# Varying a helical minibinder against a SpoIIAA-like protein

A glutamate stands out on the target's surface, a negative charge on a helix beside a methionine and two leucines. The target is a SpoIIAA-like protein from Marichromatium, and the binder is an 81-residue minibinder.

Target sequence: MLSQLIPAHGVSVSPDVVRQVLATAFAIDDGLLGDAVTIRVSGVSDDQNAMLMAELLLDRLCRVSGRVLVDVRRLHGRPSLASVYFLMRELPLRQHPPREVAILEREALRAHAEFHRTTAANTGVCFTYFFDVAAACAWLAAGR

Starting binder: SFMVYLFKARSIVILTRLNEGDGSDDDEEKFKEIHKKMKERVENDPNLTEEERKMYREIAELLKELFEKMWKMWKKKKAAQ

Structure prediction before any mutation:
């Protein structure tokens, strides 16, 4: 997606700047969980890309109605707890928290997820974590 | 320093929407405000090293150049509708 932003001609900047602007190690796509449409995030998450990922996810979430599940099970790495803290306190809630949002995460990352949810709640952003696919599916079905 | 990342991220969101044809008439005003805030933070953030400051000046100018090109293209496509 962001690779499509590379100008065909005429931009002359240092190679380091080009890498900083164009480096995206993650993808955000439509996915399926059973027959329900979800948002799927894959690739690599780290401190340097966490703000961009959050802003792109928020922008996409504002275009979806109802219950929304964000599946992050194929995302490798996570921001440090310090970055999560800064991210949640620095994101302005320009738009109303959009939907009922849940995140499907790997069990191994439960402690990180619980920190993220608690930190988000302290800034007024509420979402639910699921670590079990069947629970996530039931939640999506109940909101239809 | 996370403020510089925030302004960079918001600039890229606007560019991404323009690239996808999902632009808005007020994106120019939004981008100009973000660009102004980014330049102010780059110059005034005491936590940036001089090397980082130089790099973020270049990033801000690249984002501006990309926006100008993509905005012009989006406006032409919108006018043709």
């Amino acid at each position: 997606m962001l690779s499509q932003l590379i100008p065909a001609h005429g931009v002359s900047v240092s190679p380091d700047v080009v890498r900083q602007v164009l480096a995206t190690a993650f993808a955000i796509d439509d996915g399926l969980l059973g027959d329900a449409v979800t948002i799927r995030v894959s690739g690599v998450s780290d401190d340097q890309n966490a703000m961009l990922m959050a802003e792109l996810l928020l922008d996409r979430l504002c275009r979806v109605s109802g219950r929304v599940l964000v599946d992050v099970r194929r995302l490798h790495g996570r921001p440090s707890l310090a970055s999560v803290y800064f991210l949640m306190r620095e994101l302005p809630l320009r738009q109303h928290p959009p939907r009922e949002v849940a995140i499907l995460e790997r069990e191994a990352l439960r402690a990180h997820a619980e920190f993220h949810r608690t930190t988000a709640a302290n800034t007024g952003v509420c979402f639910t974590y699921f670590f079990d696919v069947a629970a996530a599916c039931a939640w999506l079905a109940a909101g239809r | 320093s996370f403020m510089v990342y925030l302004f960079k991220a918001r600039s890229i969101v606007i560019l991404t929407r323009l690239n996808e044809g999902d632009g808005s008439d007020d994106d120019e005003e939004k981008f100009k405000e973000i660009h102004k805030k980014m330049k102010e933070r780059v110059e005034n953030d005491p936590n940036l090293t001089e090397e980082e400051r130089k790099m973020y000046r270049e990033i801000a100018e690249l984002l501006k150049e990309l926006f100008e090109k993509m905005w012009k293209m989006w406006k032409k496509k919108k006018a043709a509708q």

That glutamate, Glu55, starts in a salt bridge with Arg10 on the binder's first helix, while the binder's third helix meets target Leu5, Val13 and Val21. All structures and effects on binding here are a prediction model's estimates, and none is measured. Each mutant is built on the working design, the best so far, and its substitutions carry forward only where stated.

## Mutant 1

What happens on changing binder phenylalanine 2 to tryptophan?

Prediction: The mutant is about level by the score. Phe2, at the start of the first helix, rests on target Phe86. The larger ring also reaches target Ser83 and the binder shifts, with no net advantage.

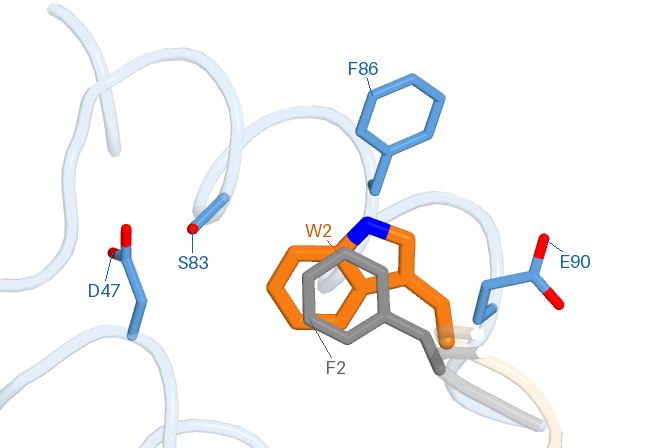
Phenylalanine 2 (gray) to tryptophan (orange), with target Asp47, Ser83, Phe86 and Glu90 (blue). The close-ups each come from a single predicted structure, whose polar contacts are dashed; the text follows the consensus of the predictions, so the two can differ.

## Mutant 2

What about binder arginine 10 to phenylalanine with glutamate 20 to arginine?

Prediction: The modelled interaction gets weaker. Arg10 pairs with target Glu55 and touches Pro92, while binder Glu20 only grazes target Met1. The mutant has no reliable placement, plausibly because phenylalanine cannot form the salt bridge.

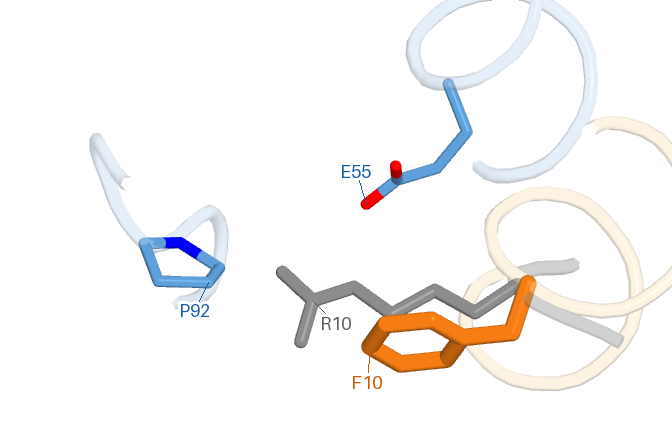
Arginine 10 to phenylalanine, overlaid on the earlier pose, with target Glu55 and Pro92.

## Mutant 3

How does binder lysine 30 to glutamate fare?

Prediction: It comes out behind. Lys30, on the second helix, has no consistent target contact, and the mutant's position is uncertain, so contacts do not explain the cost of this charge reversal.

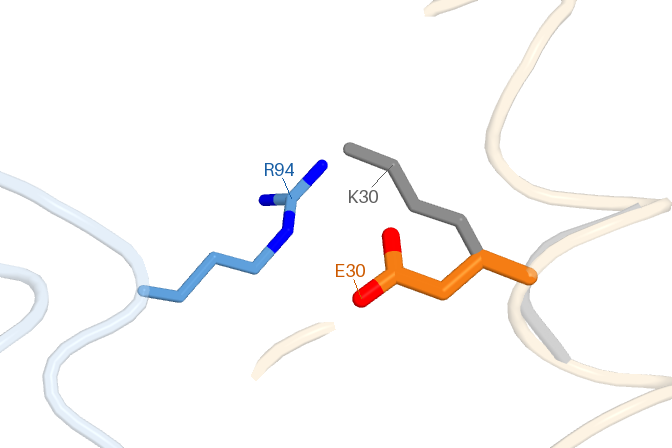
Lysine 30 to glutamate, overlaid on the earlier pose, with target Arg94.

## Mutant 4

What follows from binder phenylalanine 2 to tryptophan, lysine 8 to phenylalanine and aspartate 22 to leucine?

Prediction: The mutant is inferior by the score, and its docking is unresolved. Beforehand, Lys8 brushes target Gln20 and Val21, and the binder's loop residue Asp22 has no steady partner. Tryptophan alone is neutral, so suspicion falls on exchanging two charges for hydrophobic groups.

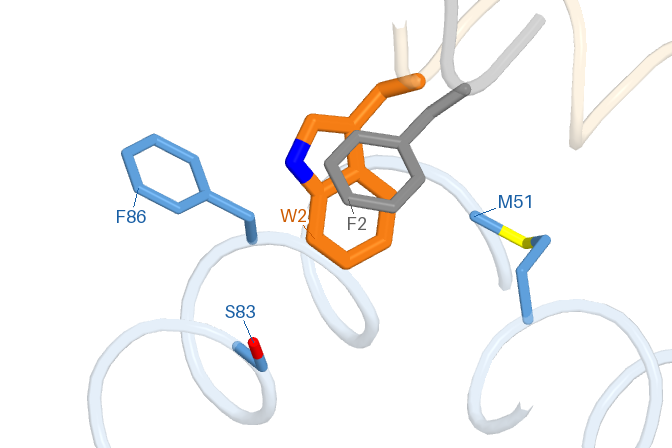
Phenylalanine 2 to tryptophan, with target Met51, Ser83 and Phe86.

## Mutant 5

What is the effect of binder alanine 9 to glycine?

Prediction: Predicted binding is weaker. Ala9 nestles against target Met51, Leu52 and Glu55, whereas the mutant finds no dependable fit. Glycine removes the methyl group and tends to loosen helices, and either could matter.

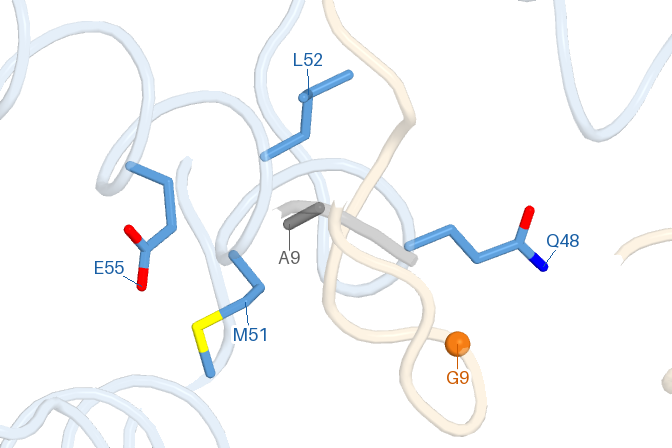
Alanine 9 to glycine, overlaid on the earlier pose, with target Met51, Leu52 and Glu55.

## Mutant 6

How do binder leucine 6 to threonine and valine 13 to methionine do together?

Prediction: The pair falls behind. Leu6 lies on target Met51 and Glu55, and binder Val13 on target Glu55, Leu56 and Asp59. The new contacts are uncertain, but threonine may cover too little surface, or methionine may be too long.

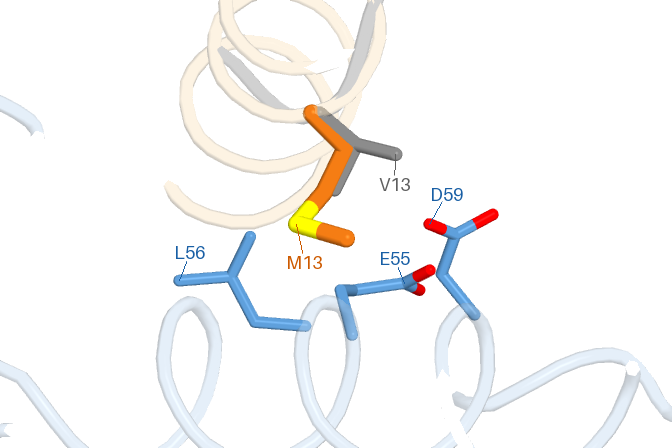
Valine 13 to methionine, overlaid on the earlier pose, with target Glu55, Leu56 and Asp59.

## Mutant 7

What does binder isoleucine 12 to leucine do?

Prediction: The modelled interaction weakens. Ile12 meets target Leu2 and Leu52, and the mutant cannot be placed with confidence. The two side chains are isomers, which suggests that shape matters here as well as hydrophobicity.

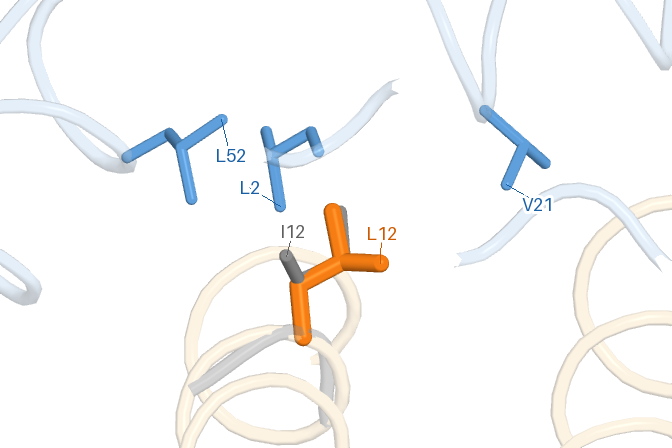
Isoleucine 12 to leucine, overlaid on the earlier pose, with target Leu2, Val21 and Leu52.

## Mutant 8

What comes of binder arginine 17 to lysine with isoleucine 59 to histidine?

Prediction: This mutant is inferior by the score, with no clear binding geometry. Arg17 forms a salt bridge with target Asp59, and binder Ile59 leans on target Val21. Lysine keeps the charge with less reach and histidine brings polarity to a nonpolar contact, so either might be responsible.

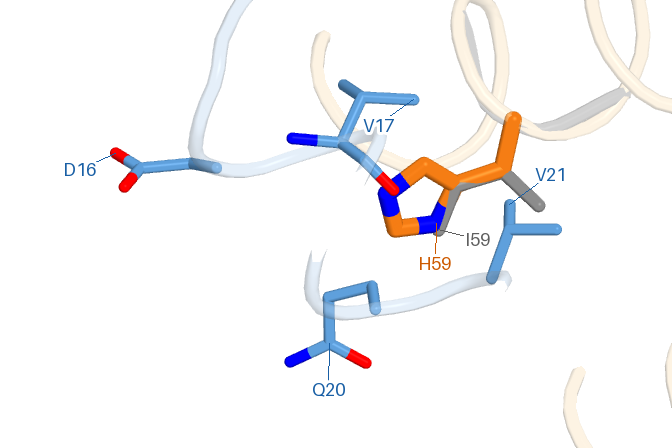
Isoleucine 59 to histidine, overlaid on the earlier pose, with target Val17, Gln20 and Val21.

## Mutant 9

Where does binder asparagine 19 to leucine rank?

Prediction: Predicted binding is essentially unchanged. Asn19 skims target Met1 and Leu5, and leucine holds no steady contact. Binder Tyr5 now touches target Gln48, and binder Arg10 hydrogen bonds to the backbone of target Glu90, without overall gain.

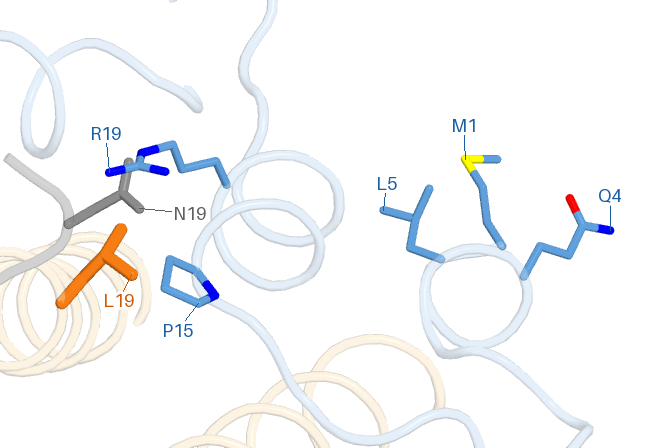
Asparagine 19 to leucine, with target Met1, Gln4 and Leu5.

## Mutant 10

What about binder methionine 3, valine 13 and methionine 55, each to tyrosine?

Prediction: The trio comes out behind, and its placement is unreliable. The methionines sit at the margins, near target Glu90 and Gln20 respectively. Binder Val13 lies within the interface, so crowding by a ring there is a plausible but unisolated cause.

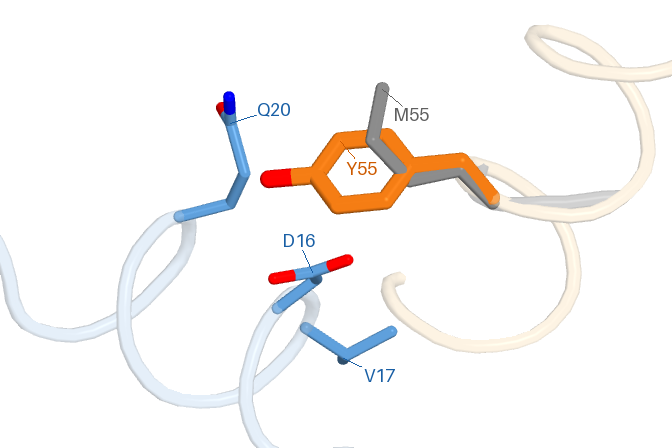
Methionine 55 to tyrosine, overlaid on the earlier pose, with target Asp16, Val17 and Gln20.

## Mutant 11

How do binder leucine 62 to alanine and glutamate 65 to lysine fare?

Prediction: Predicted binding is weaker, and no trustworthy arrangement emerges. On the third helix, Leu62 covers target Val13 and Val21, while binder Glu65 hardly reaches target Val11. Alanine probably gives up useful packing, though the charge reversal may contribute.

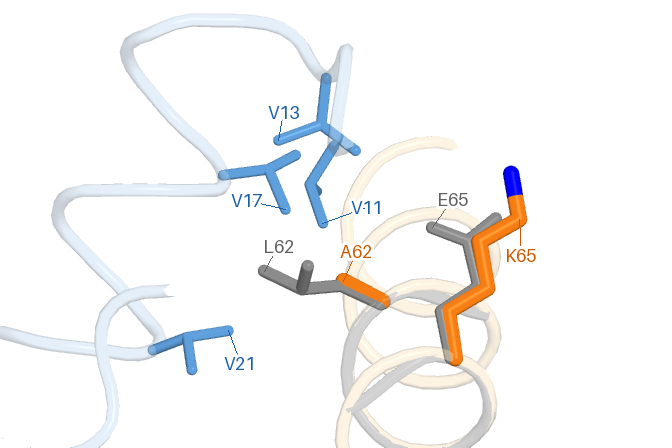
Leucine 62 to alanine and glutamate 65 to lysine, overlaid on the earlier pose, with target Val11, Val13 and Val21.

## Mutant 12

What is the effect of binder tyrosine 5 to lysine?

Prediction: The mutant is far superior by the score and becomes the working design. Tyr5 only grazes target Met51, whereas lysine packs against it. A flexible hydrocarbon stem may fit beside methionine better than a rigid ring, leaving the charged tip in water. Binder Arg10 also leaves target Pro92 and nears the like-charged Arg94, so the contacts explain the size of the gain only in part.

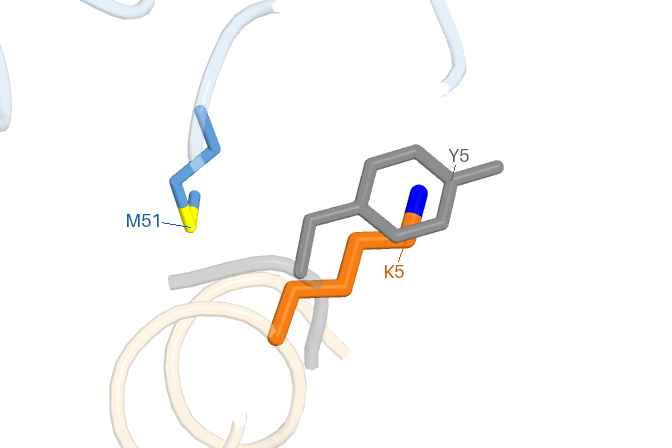
Tyrosine 5 to lysine, with target Met51.

## Mutant 13

What follows from binder threonine 16 to tyrosine, glutamate 20 to arginine and glutamate 58 to aspartate?

Prediction: The modelled interaction gets stronger, and all three substitutions carry forward. Tyr16 keeps threonine's contact with target Leu56. The other two positions previously lack steady partners, but Asp58 now touches target Ile6, and binder Arg20 sits near target Arg60, a potentially repulsive pairing. Binder Arg17 adds packing against target Asp59 as binder Ala9 loses target Glu55. Better packing may outweigh the repulsion, but no single substitution can take the credit.

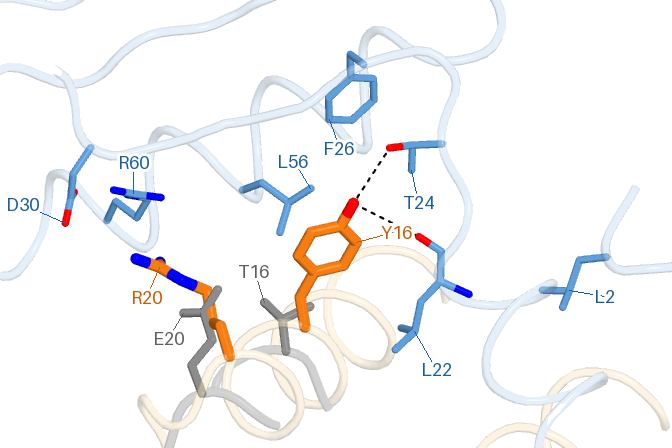
Threonine 16 to tyrosine and glutamate 20 to arginine, with target Leu22, Thr24, Leu56 and Arg60.

## Mutant 14

What comes of binder arginine 10 to histidine with isoleucine 12 to tryptophan?

Prediction: The pair comes out far behind, without a dependable pose. Histidine, shorter and mostly uncharged, is unlikely to preserve the salt bridge to target Glu55. Tryptophan may also be too bulky for isoleucine's place against target Leu52.

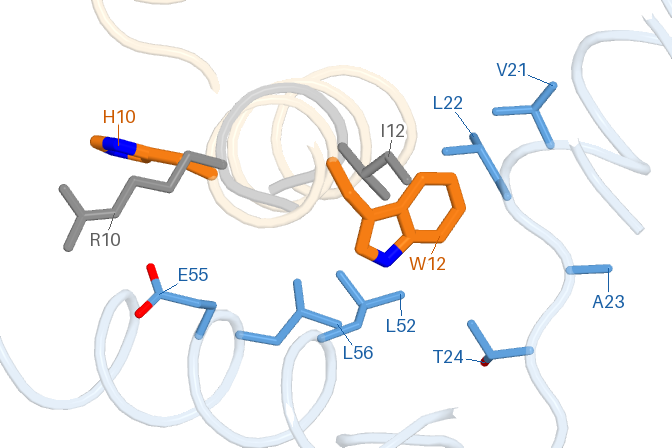
Arginine 10 to histidine and isoleucine 12 to tryptophan, overlaid on the earlier pose, with target Leu52, Glu55 and Leu56.

## Mutant 15

How do binder isoleucine 12 to leucine, valine 13 to methionine and leucine 66 to methionine do together?

Prediction: Predicted binding is much weaker. Position 12 still meets target Leu52, position 13 loses target Glu55, and position 66 adds target Leu22 to Val13, Val18 and Val21. Binder Leu6 and Arg17 lose packing against target Pro92 and Asp59 respectively. The first two substitutions also appear in mutants 7 and 6, which hints at a poorly seated first helix.

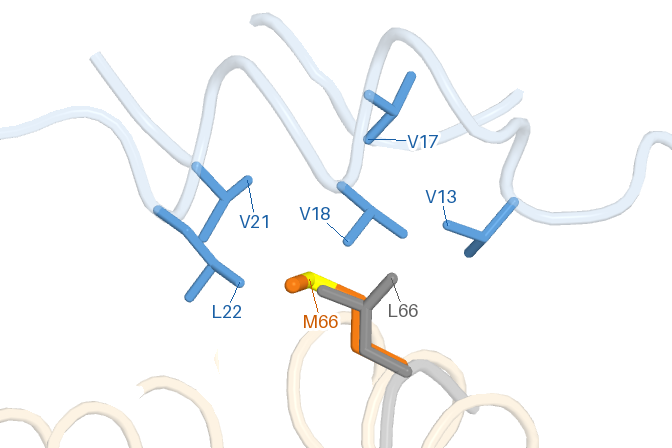
Leucine 66 to methionine, with target Val13, Val18, Val21 and Leu22.

## Mutant 16

What does binder alanine 9 to glycine do in the current working design?

Prediction: It is far inferior by the score. Alanine rests on target Met51 and Leu52, and glycine leaves the docking uncertain. Together with mutant 5, this suggests that the methyl group matters in both backgrounds, for packing or for helix stability.

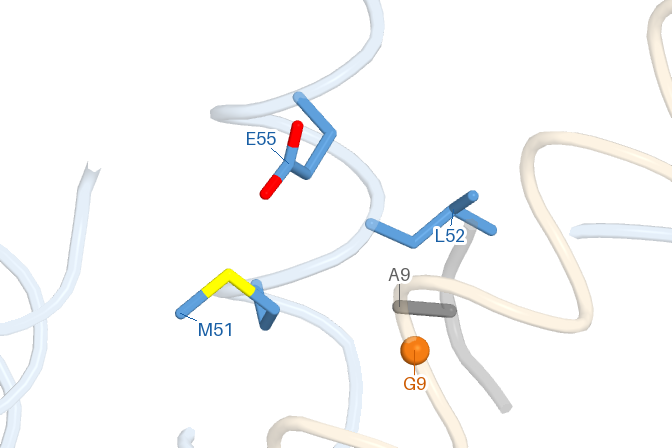
Alanine 9 to glycine, with target Met51, Leu52 and Glu55.

## Mutant 17

What about binder aspartate 58 to glutamate with leucine 66 to valine?

Prediction: The mutant comes out ahead, and both substitutions enter the working design. Position 58, back to its starting residue, still touches target Ile6, and position 66 still meets target Val13, Val18 and Val21. Between them, binder Leu62 gains contact with target Leu2, Leu5 and Val21. The smaller valine may let the third helix settle closer, although its effect cannot be separated from glutamate's.

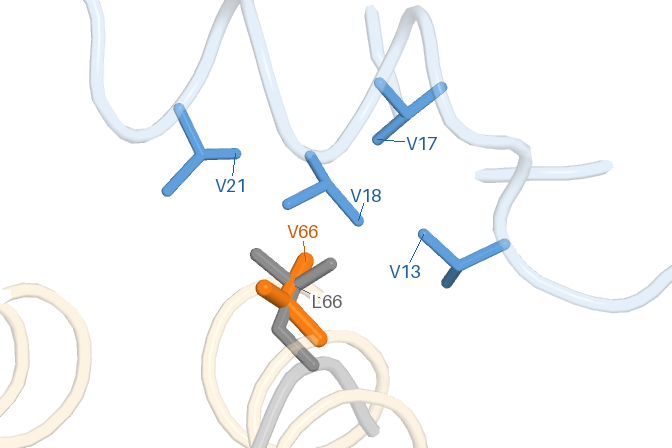
Leucine 66 to valine, with target Val13, Val17, Val18 and Val21.

## Mutant 18

How does binder lysine 69 to isoleucine fare?

Prediction: The modelled interaction gets weaker. Lys69 lies along target Val13 and Val18 and hydrogen bonds to the backbone of the former. Isoleucine's side chain cannot make that bond and keeps only the packing on target Val13. Binder Leu62 also loses target Leu2, Leu5 and Ile6, suggesting that lysine helps hold the third helix in place.

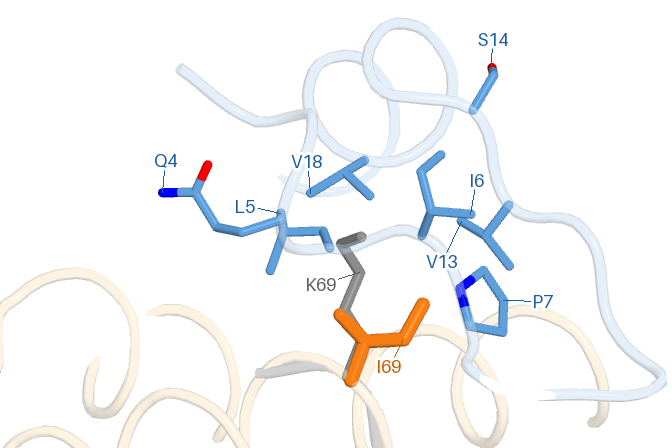
Lysine 69 to isoleucine, with target Leu5, Ile6, Val13 and Val18.

## Mutant 19

What follows from binder arginine 20 to lysine, glutamate 65 to tryptophan and valine 66 to methionine?

Prediction: The mutant falls far behind. Position 20 exchanges target Arg60 for a hydrogen bond to the backbone of Ile28. Position 65 spreads from target Val13 onto Pro7, Val11 and Ser12, and position 66 keeps its valine partners. However, binder Tyr16 loses its packing on target Leu22 and the hydrogen bonds it makes in the working design to that residue's backbone and to Thr24. Extra bulk on the third helix may displace these contacts.

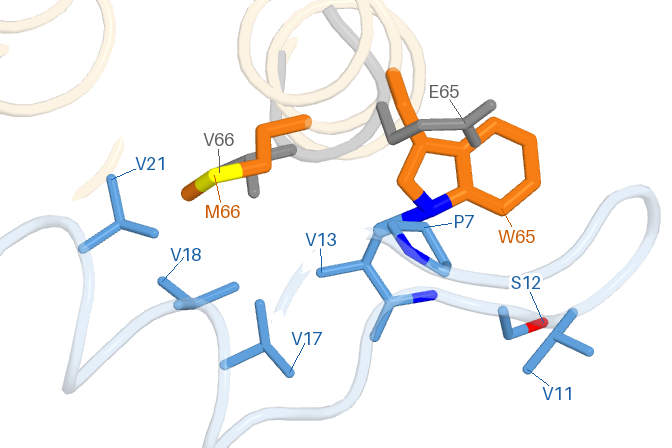
Valine 66 to methionine and glutamate 65 to tryptophan, with target Pro7, Val11, Val13, Val18 and Val21.

## The resulting design

Mutant 17 is the best overall, far superior to the start by the score. It carries tyrosine 5 to lysine, threonine 16 to tyrosine, glutamate 20 to arginine and leucine 66 to valine.

Final binder: SFMVKLFKARSIVILYRLNRGDGSDDDEEKFKEIHKKMKERVENDPNLTEEERKMYREIAELLKEVFEKMWKMWKKKKAAQ

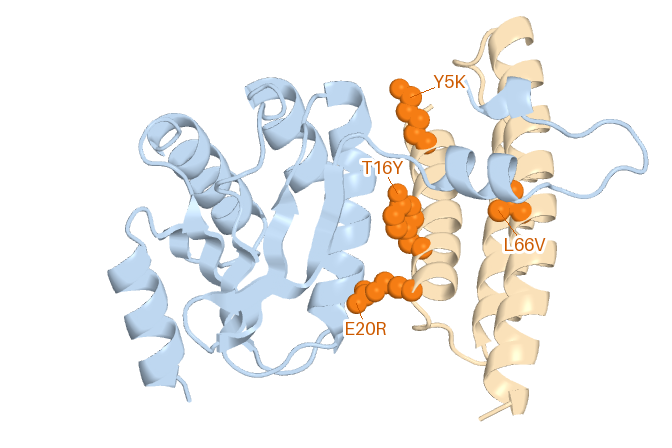
The final complex, with the target pale blue, the binder pale orange and side chains that differ from the start as orange spheres.

## What does this target want from a binder?

On the binder's first helix, the predictions favor closely fitting nonpolar side chains, Leu6, Ala9, Ile12 and Val13, against the target helix bearing Met51, Leu52 and Leu56. Binder Arg10 and Arg17 supply long, positive partners for target Glu55 and Asp59. Lysine at position 5, beside target Met51, gives the clearest gain from a single substitution. Tyrosine at 16 offers both packing and hydrogen bonds near target Leu22 and Thr24, though it is tested only in combination.

On the third helix, the predictions favor aliphatic Ile59, Leu62 and Val66 against the target's hydrophobic N-terminal region, with binder Lys69 donating a hydrogen bond to the backbone of target Val13.

Single substitutions in the binder argue against glycine at 9, leucine at 12, glutamate at 30 and isoleucine at 69. Combined ones argue more tentatively against replacing Arg10, trimming Leu62 or enlarging positions 12, 13, 65 and 66. Throughout, predicted binding seems to depend more on seating both helices together than on extending any one residue's reach.